Minibinder variants against a bacterial monooxygenase

Target monooxygenase: MITVLVKFKISNELNLKTLKEKFIETSTLYVDVEGLLRKNYIADIEKGYAGGVYTFTKIEFAKKWFDEERIKWITERYSKPEITYFESPVIVDNEKNKIIS

Starting binder: SGGASPEVKAAFERRKNDTYEFLKRKYQKALAKAKERLEEKLAAGEDPGEAEAEYRQAVAKIKSQYRRILRMADVIFAKLGAALN

Modelled complex:
Amino acid sequence: MITVLVKFKISNELNLKTLKEKFIETSTLYVDVEGLLRKNYIADIEKGYAGGVYTFTKIEFAKKWFDEERIKWITERYSKPEITYFESPVIVDNEKNKIIS
Amino acid sequence: SGGASPEVKAAFERRKNDTYEFLKRKYQKALAKAKERLEEKLAAGEDPGEAEAEYRQAVAKIKSQYRRILRMADVIFAKLGAALN
Repeated sequence: MITVLVKFKISNELNLKTLKEKFIETSTLYVDVEGLLRKNYIADIEKGYAGGVYTFTKIEFAKKWFDEERIKWITERYSKPEITYFESPVIVDNEKNKIIS
Repeated sequence: SGGASPEVKAAFERRKNDTYEFLKRKYQKALAKAKERLEEKLAAGEDPGEAEAEYRQAVAKIKSQYRRILRMADVIFAKLGAALN
């Protein structure tokens, strides 16, 4: 399992309500993405950042998703993203009552 | 709010169109990849009937997923668009 942290600066004109609307507009892009198990949109309005936390089954799928076109899309919509990849050797899923290792 | 400005409505339409264009490109890429995989299997000497059957199944799944995604996008953008009037 791979966790990807994506973070980018947002305009100070965005509030949580308008940012949520922008997130909903793009939410369908992530439906049925190969290897993507879950995406959490994230925001820190006080510090002016937004982003996402992604869980992929394999690094290959994560790297395939965050290609040049994807990075350009995020950059044009918000700003240049910072992207950090982590191995996730253990996941506790209380909604499904599972420990995934 | 009801009665959003022309600039806000135009920006919404642009973002909506960008989303549908991306979904279309993702769909087209998926179809191209399925065809490429078929061609690779045939070039490798795999059974043509089996390779073509797998290709047809992949295409059917891609089309079904795309229709489902478009229906969800339609619902979302209808709701967001209505909030601007």

All structures and effects on binding described here come from computation, not from experiment.

Q: What happens when the binder takes Thr19 to Tyr, Leu23 to Ile, Met72 to Val and Phe77 to Lys?

A: The set is predicted to be deleterious. The original residues touch target Glu25, Leu29 and Val31, but the variant cannot be placed reliably, and no single mutation can be blamed. The starting binder remains the parent sequence.

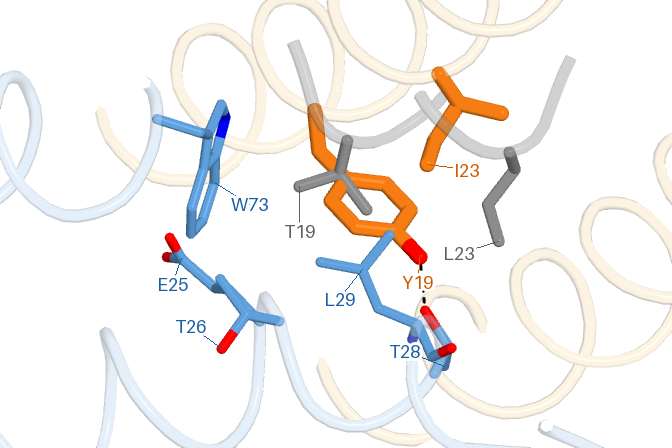
Thr19 to Tyr and Leu23 to Ile near target Glu25 and Leu29, with old side chains gray, new ones orange and target residues blue. Dashes in these pictures mark polar contacts in a single prediction; a bond that most other predictions lack is treated as absent in the text.

Q: What does binder Phe22 to Trp do?

A: It is predicted to be deleterious. Phe22 nestles among target Leu29, Trp65, Arg70 and Trp73. No dependable binding mode emerges with tryptophan, whose larger ring may not fit there.

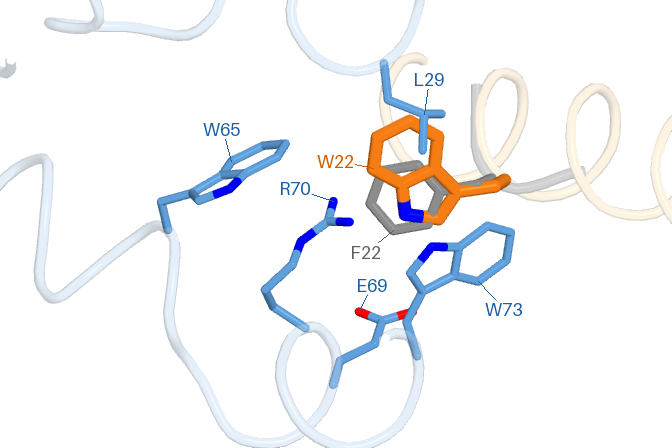
Phe22 to Trp, overlaid on the parent pose beside target Trp65 and Trp73.

Q: How about binder Thr19 to Arg, Arg68 to Val, Ala73 to Asn and Phe77 to Asn?

A: Together they are predicted to be deleterious. They remove a salt bridge to target Asp32 and replace nonpolar side chains lying against target Thr28 and Glu25 with polar ones. The variant's placement is uncertain.

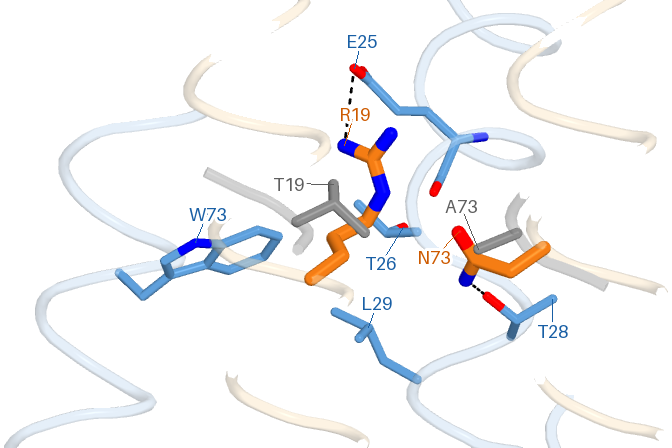
Thr19 to Arg and Ala73 to Asn near target Glu25 and Thr28.

Q: What follows from binder Arg25 to Asn and Lys29 to Asn?

A: A deleterious effect is predicted. Both original residues form salt bridges with target Glu69. Short, uncharged asparagines cannot do this, which may be why no convincing complex emerges.

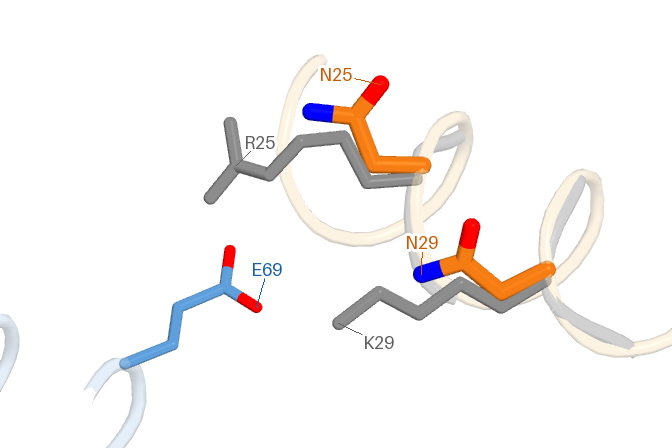
Arg25 to Asn and Lys29 to Asn, overlaid on the parent pose by target Glu69.

Q: What does binder Leu23 to Asn do?

A: It is predicted to be beneficial and enters the parent sequence. Asparagine keeps the contact with target Leu29 and adds a hydrogen bond to target Thr28, a plausible gain in this setting. Elsewhere, binder Lys33 pairs with target Glu34, while binder Ala73 eases away from target Thr28.

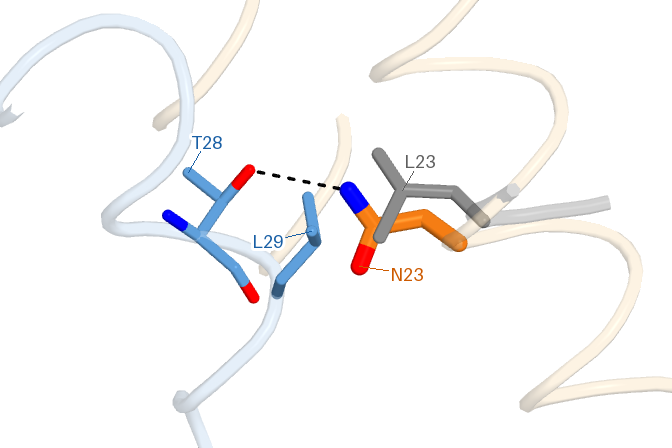
Leu23 to Asn beside target Thr28 and Leu29.

Q: How do binder Arg68 to Tyr and Ala73 to Leu fare?

A: The pair is predicted to be strongly deleterious. Tyrosine cannot keep the salt bridge to target Asp32, and leucine may crowd target Thr28, though the complex is too uncertain to show this.

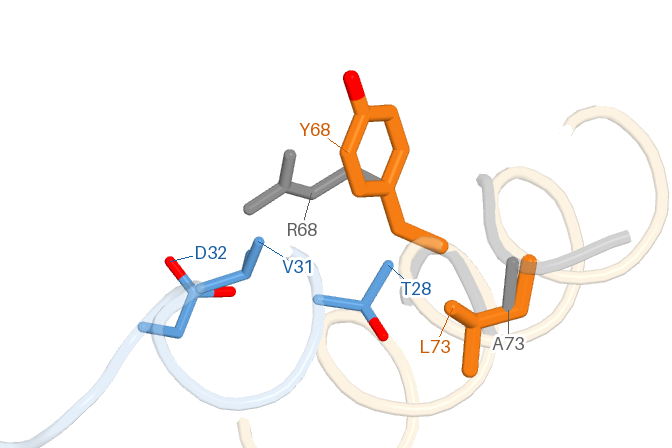
Arg68 to Tyr and Ala73 to Leu, overlaid on the parent pose near target Thr28 and Asp32.

Q: What about binder Phe22 to Met and Lys26 to Asn?

A: This pair is predicted to be strongly beneficial and is carried forward. Flexible Met22 lies against target Leu29, Glu69 and Trp73. Asn26 keeps lysine's hydrogen bond to the target Leu29 backbone and loses the one to Val31. It also touches target Trp65 and hydrogen bonds to target Arg70, both former partners of Phe22, so the mutations may complement each other.

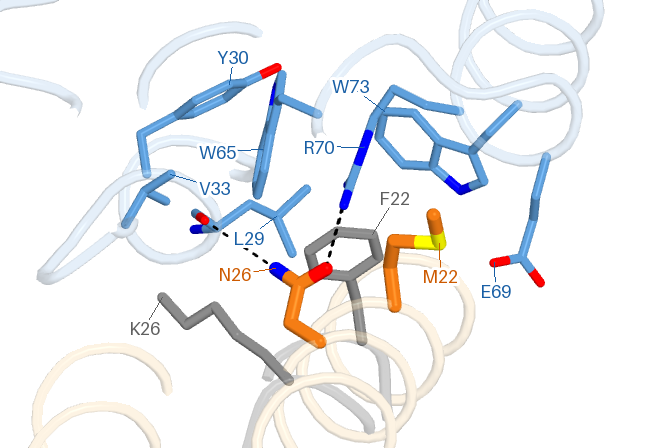
Phe22 to Met and Lys26 to Asn among target Leu29, Trp65, Arg70 and Trp73.

Q: What is the effect of binder Arg15 to Lys?

A: The mutation is predicted to be deleterious. Lysine retains the salt bridge to target Glu25 but loses contact with target Lys22, suggesting that arginine's reach and shape matter alongside its charge.

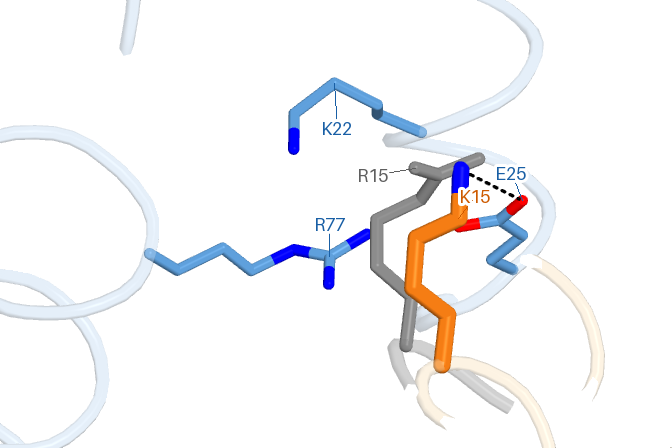
Arg15 to Lys near target Lys22, Glu25 and Arg77.

Q: How do binder Gln65 to Glu and Phe77 to Leu fare?

A: They are predicted to be strongly deleterious. Gln65 rests against target Asp32, which could repel a glutamate, and leucine offers target Glu25 less surface than Phe77 does. Without a reliable structure, both explanations are tentative.

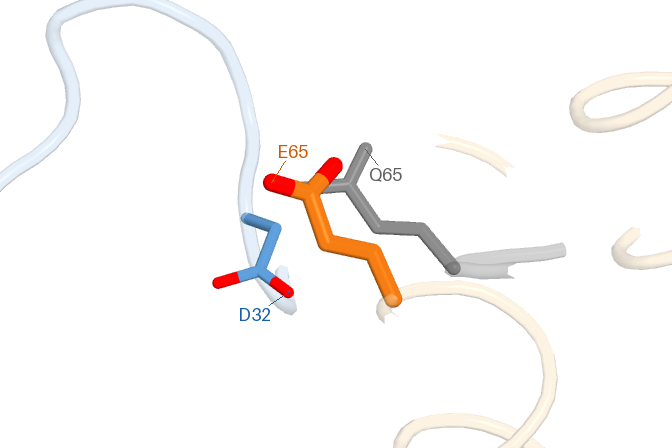
Gln65 to Glu beside target Asp32.

Q: What happens with binder Asn23 to Leu and Ala51 to Val?

A: A strongly deleterious effect is predicted. Leucine cannot make asparagine's hydrogen bond to target Thr28, while Ala51 has no lasting target contact. The binder finds no clear position, and the trial cannot separate the two mutations.

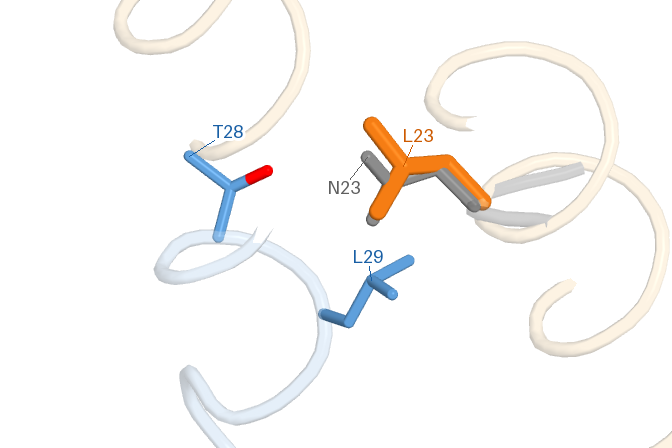
Asn23 to Leu, overlaid on the parent pose by target Thr28 and Leu29.

Q: What about binder Arg15 to Glu, Thr19 to His, Asn23 to Phe and Arg37 to Ile?

A: The combination is predicted to be strongly deleterious. It removes the arginines paired with target Glu25 and Glu34, along with the hydrogen bond to target Thr28. Poorer charge matching is a likely factor, though the binding mode is unresolved.

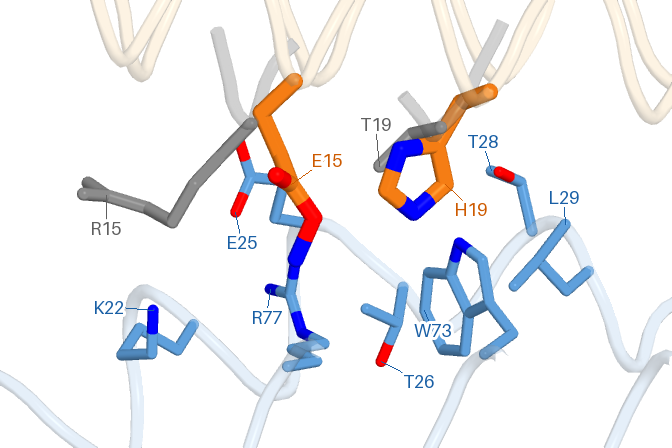
Arg15 to Glu and Thr19 to His near target Lys22, Glu25 and Thr28.

Q: What do binder Arg37 to Lys and Ile76 to Thr do?

A: They are predicted to be strongly deleterious. Position 37 loses its salt bridge to target Glu34, position 76 loses its hydrophobic contact with target Ile24, and the binder shifts. Lysine may be too short, and threonine too polar.

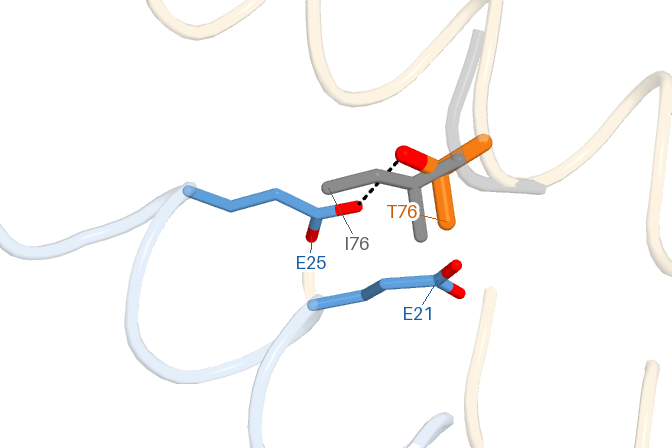
Ile76 to Thr near target Glu21 and Glu25, with the old binder overlaid on the new pose.

Q: How do binder Arg25 to Tyr and Lys33 to Tyr fare?

A: The pair is predicted to be beneficial and joins the parent sequence. Tyr25 hydrogen bonds to target Asp67 and lies against target Glu69, while Tyr33 rests on target Lys64, where lysine placed a like charge. These gains apparently outweigh the salt bridges lost to target Glu69 and Glu34.

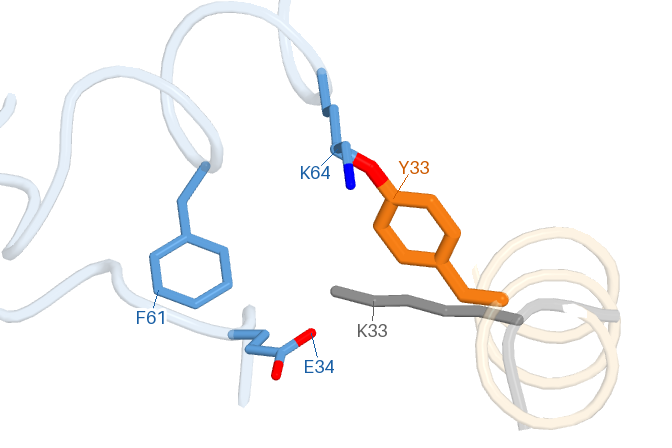
Lys33 to Tyr near target Glu34, Phe61 and Lys64.

Q: What follows from binder Arg15 to Phe and Tyr25 to Arg?

A: The predicted effect is strongly deleterious. Phe15 touches target Glu25 but cannot pair with its charge. Arg25 regains a salt bridge to target Glu69 at the cost of the hydrogen bond to target Asp67. Either loss could contribute.

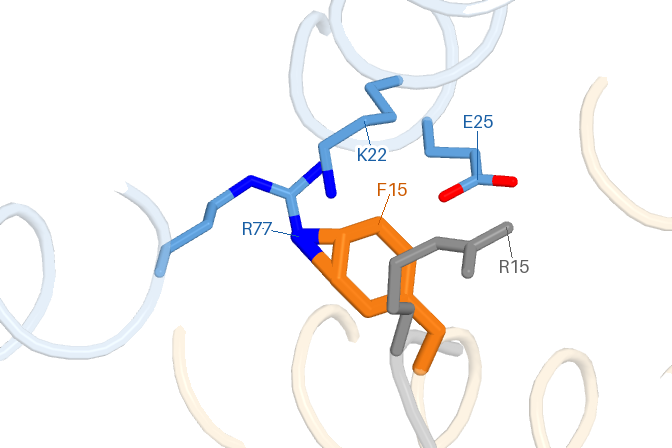
Arg15 to Phe near target Lys22, Glu25 and Arg77.

Q: What about binder Thr19 to His, Asn23 to Ser, Ile69 to His and Ile76 to Val?

A: This set is predicted to be strongly deleterious. The histidines add hydrogen bonds to target Glu25, Thr28, Val31 and Asp32, and Val76 still meets target Ile24. However, Ser23 loses the bond to target Thr28, and binder Asn26 loses its bond to the target Leu29 backbone. The new bonds may not repay the cost of burying polar groups.

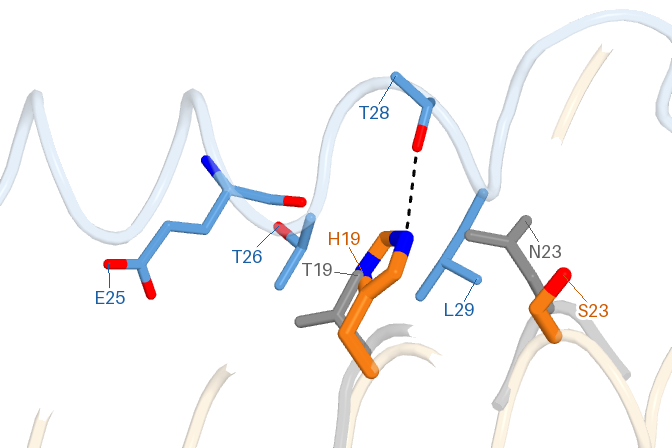
Thr19 to His and Asn23 to Ser near target Glu25, Thr28 and Leu29.

Q: What happens with binder Glu21 to Arg, Asn23 to Leu, Tyr33 to Asn and Arg67 to Pro?

A: The set is predicted to be beneficial, and all four enter the parent sequence. Arg21 gains a salt bridge to target Glu69, and Leu23 lies against target Thr28 and Leu29, giving up a hydrogen bond. Asn33 only grazes target Lys64, which now pairs with binder Glu36. Position 67 stays off the interface. No mutation can be credited alone.

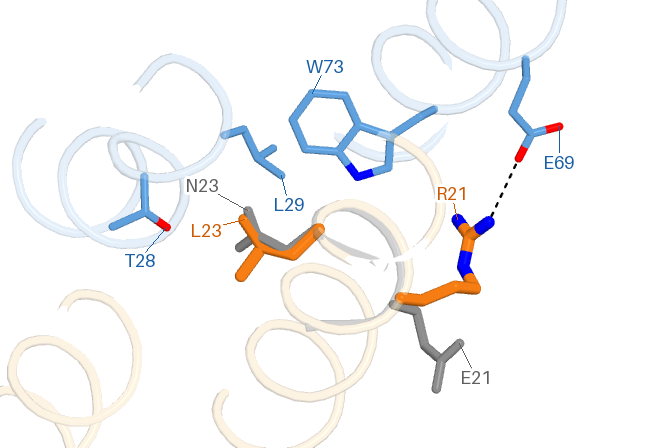
Asn23 to Leu and Glu21 to Arg near target Thr28, Leu29 and Glu69.

Q: What does binder Arg68 to Asn do?

A: It is predicted to be neutral and is not kept. The salt bridge to target Asp32 disappears while binder Ile69 gains contact with target Thr28, so that bridge seems dispensable here.

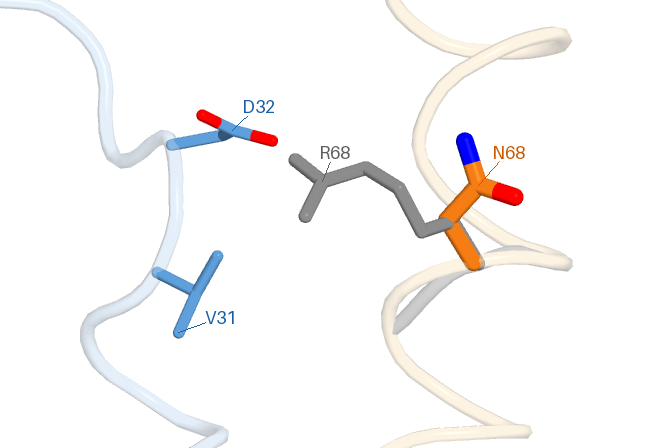
Arg68 to Asn beside target Val31 and Asp32.

Q: How do binder Phe12 to Trp and Tyr25 to Lys fare?

A: They are predicted to be deleterious. Either ring at position 12 only brushes target Glu25. Lys25 trades the hydrogen bond to target Asp67 for a salbridge-forming approach to target Glu69, perhaps a poor exchange, though it is not tested alone.

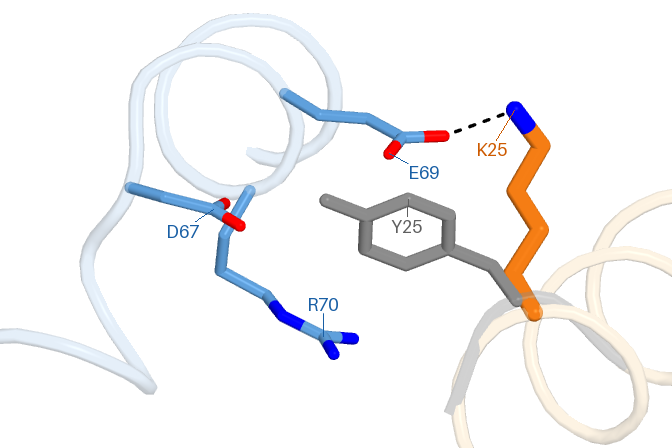
Tyr25 to Lys near target Asp67, Glu69 and Arg70.

Q: What is the effect of binder Arg21 to His?

A: A neutral effect is predicted, and the parent sequence stands. The salt bridge to target Glu69 is lost, possibly offset as binder Phe12 and Ile69 settle against target Glu25 and Thr28, respectively.

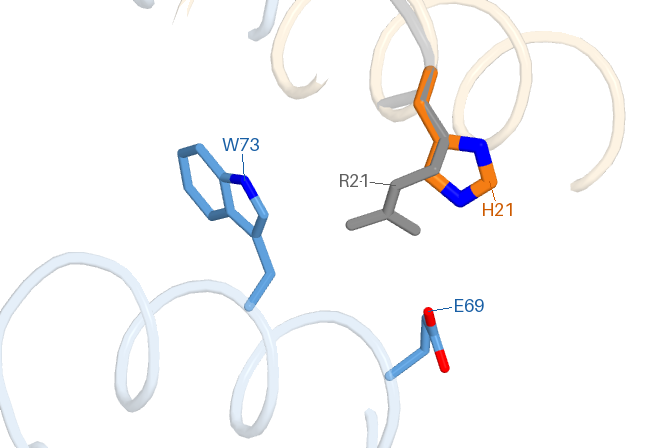
Arg21 to His near target Glu69 and Trp73.

The best design overall, predicted to bind far better than the start, is: SGGASPEVKAAFERRKNDTYRMLKYNYQKALANAKERLEEKLAAGEDPGEAEAEYRQAVAKIKSQYPRILRMADVIFAKLGAALN

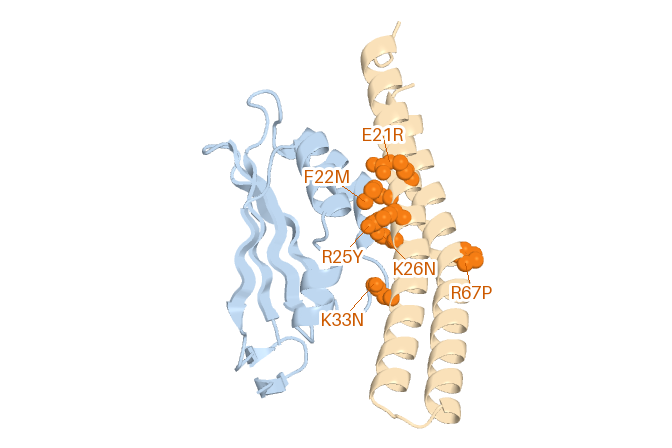
The final complex, with the target pale blue, the binder pale orange and side chains that differ from the start as orange spheres.

On the binder's first helix, the predictions favor arginine at 15 against target Glu25, and flexible Met22 together with polar Asn26 against target Leu29, Trp65, Arg70 and Trp73. They also favor designs with Tyr25 reaching target Asp67, Arg37 reaching target Glu34, and an uncharged residue at 33 beside target Lys64. Position 23 takes asparagine or leucine, depending on the accompanying mutations.

On the second helix, the favored designs keep nonpolar Ile69, Met72, Ala73, Ile76, Phe77 and Leu80 against target Ile24, Glu25, Thr28 and Val31, although none is varied alone. The salt bridges from binder positions 21 and 68 each appear optional. The predictions argue against tryptophan at 22 and against replacing Arg15. Less certainly, they disfavor an acidic residue beside target Asp32 and polar substitutions on the second helix's hydrophobic face.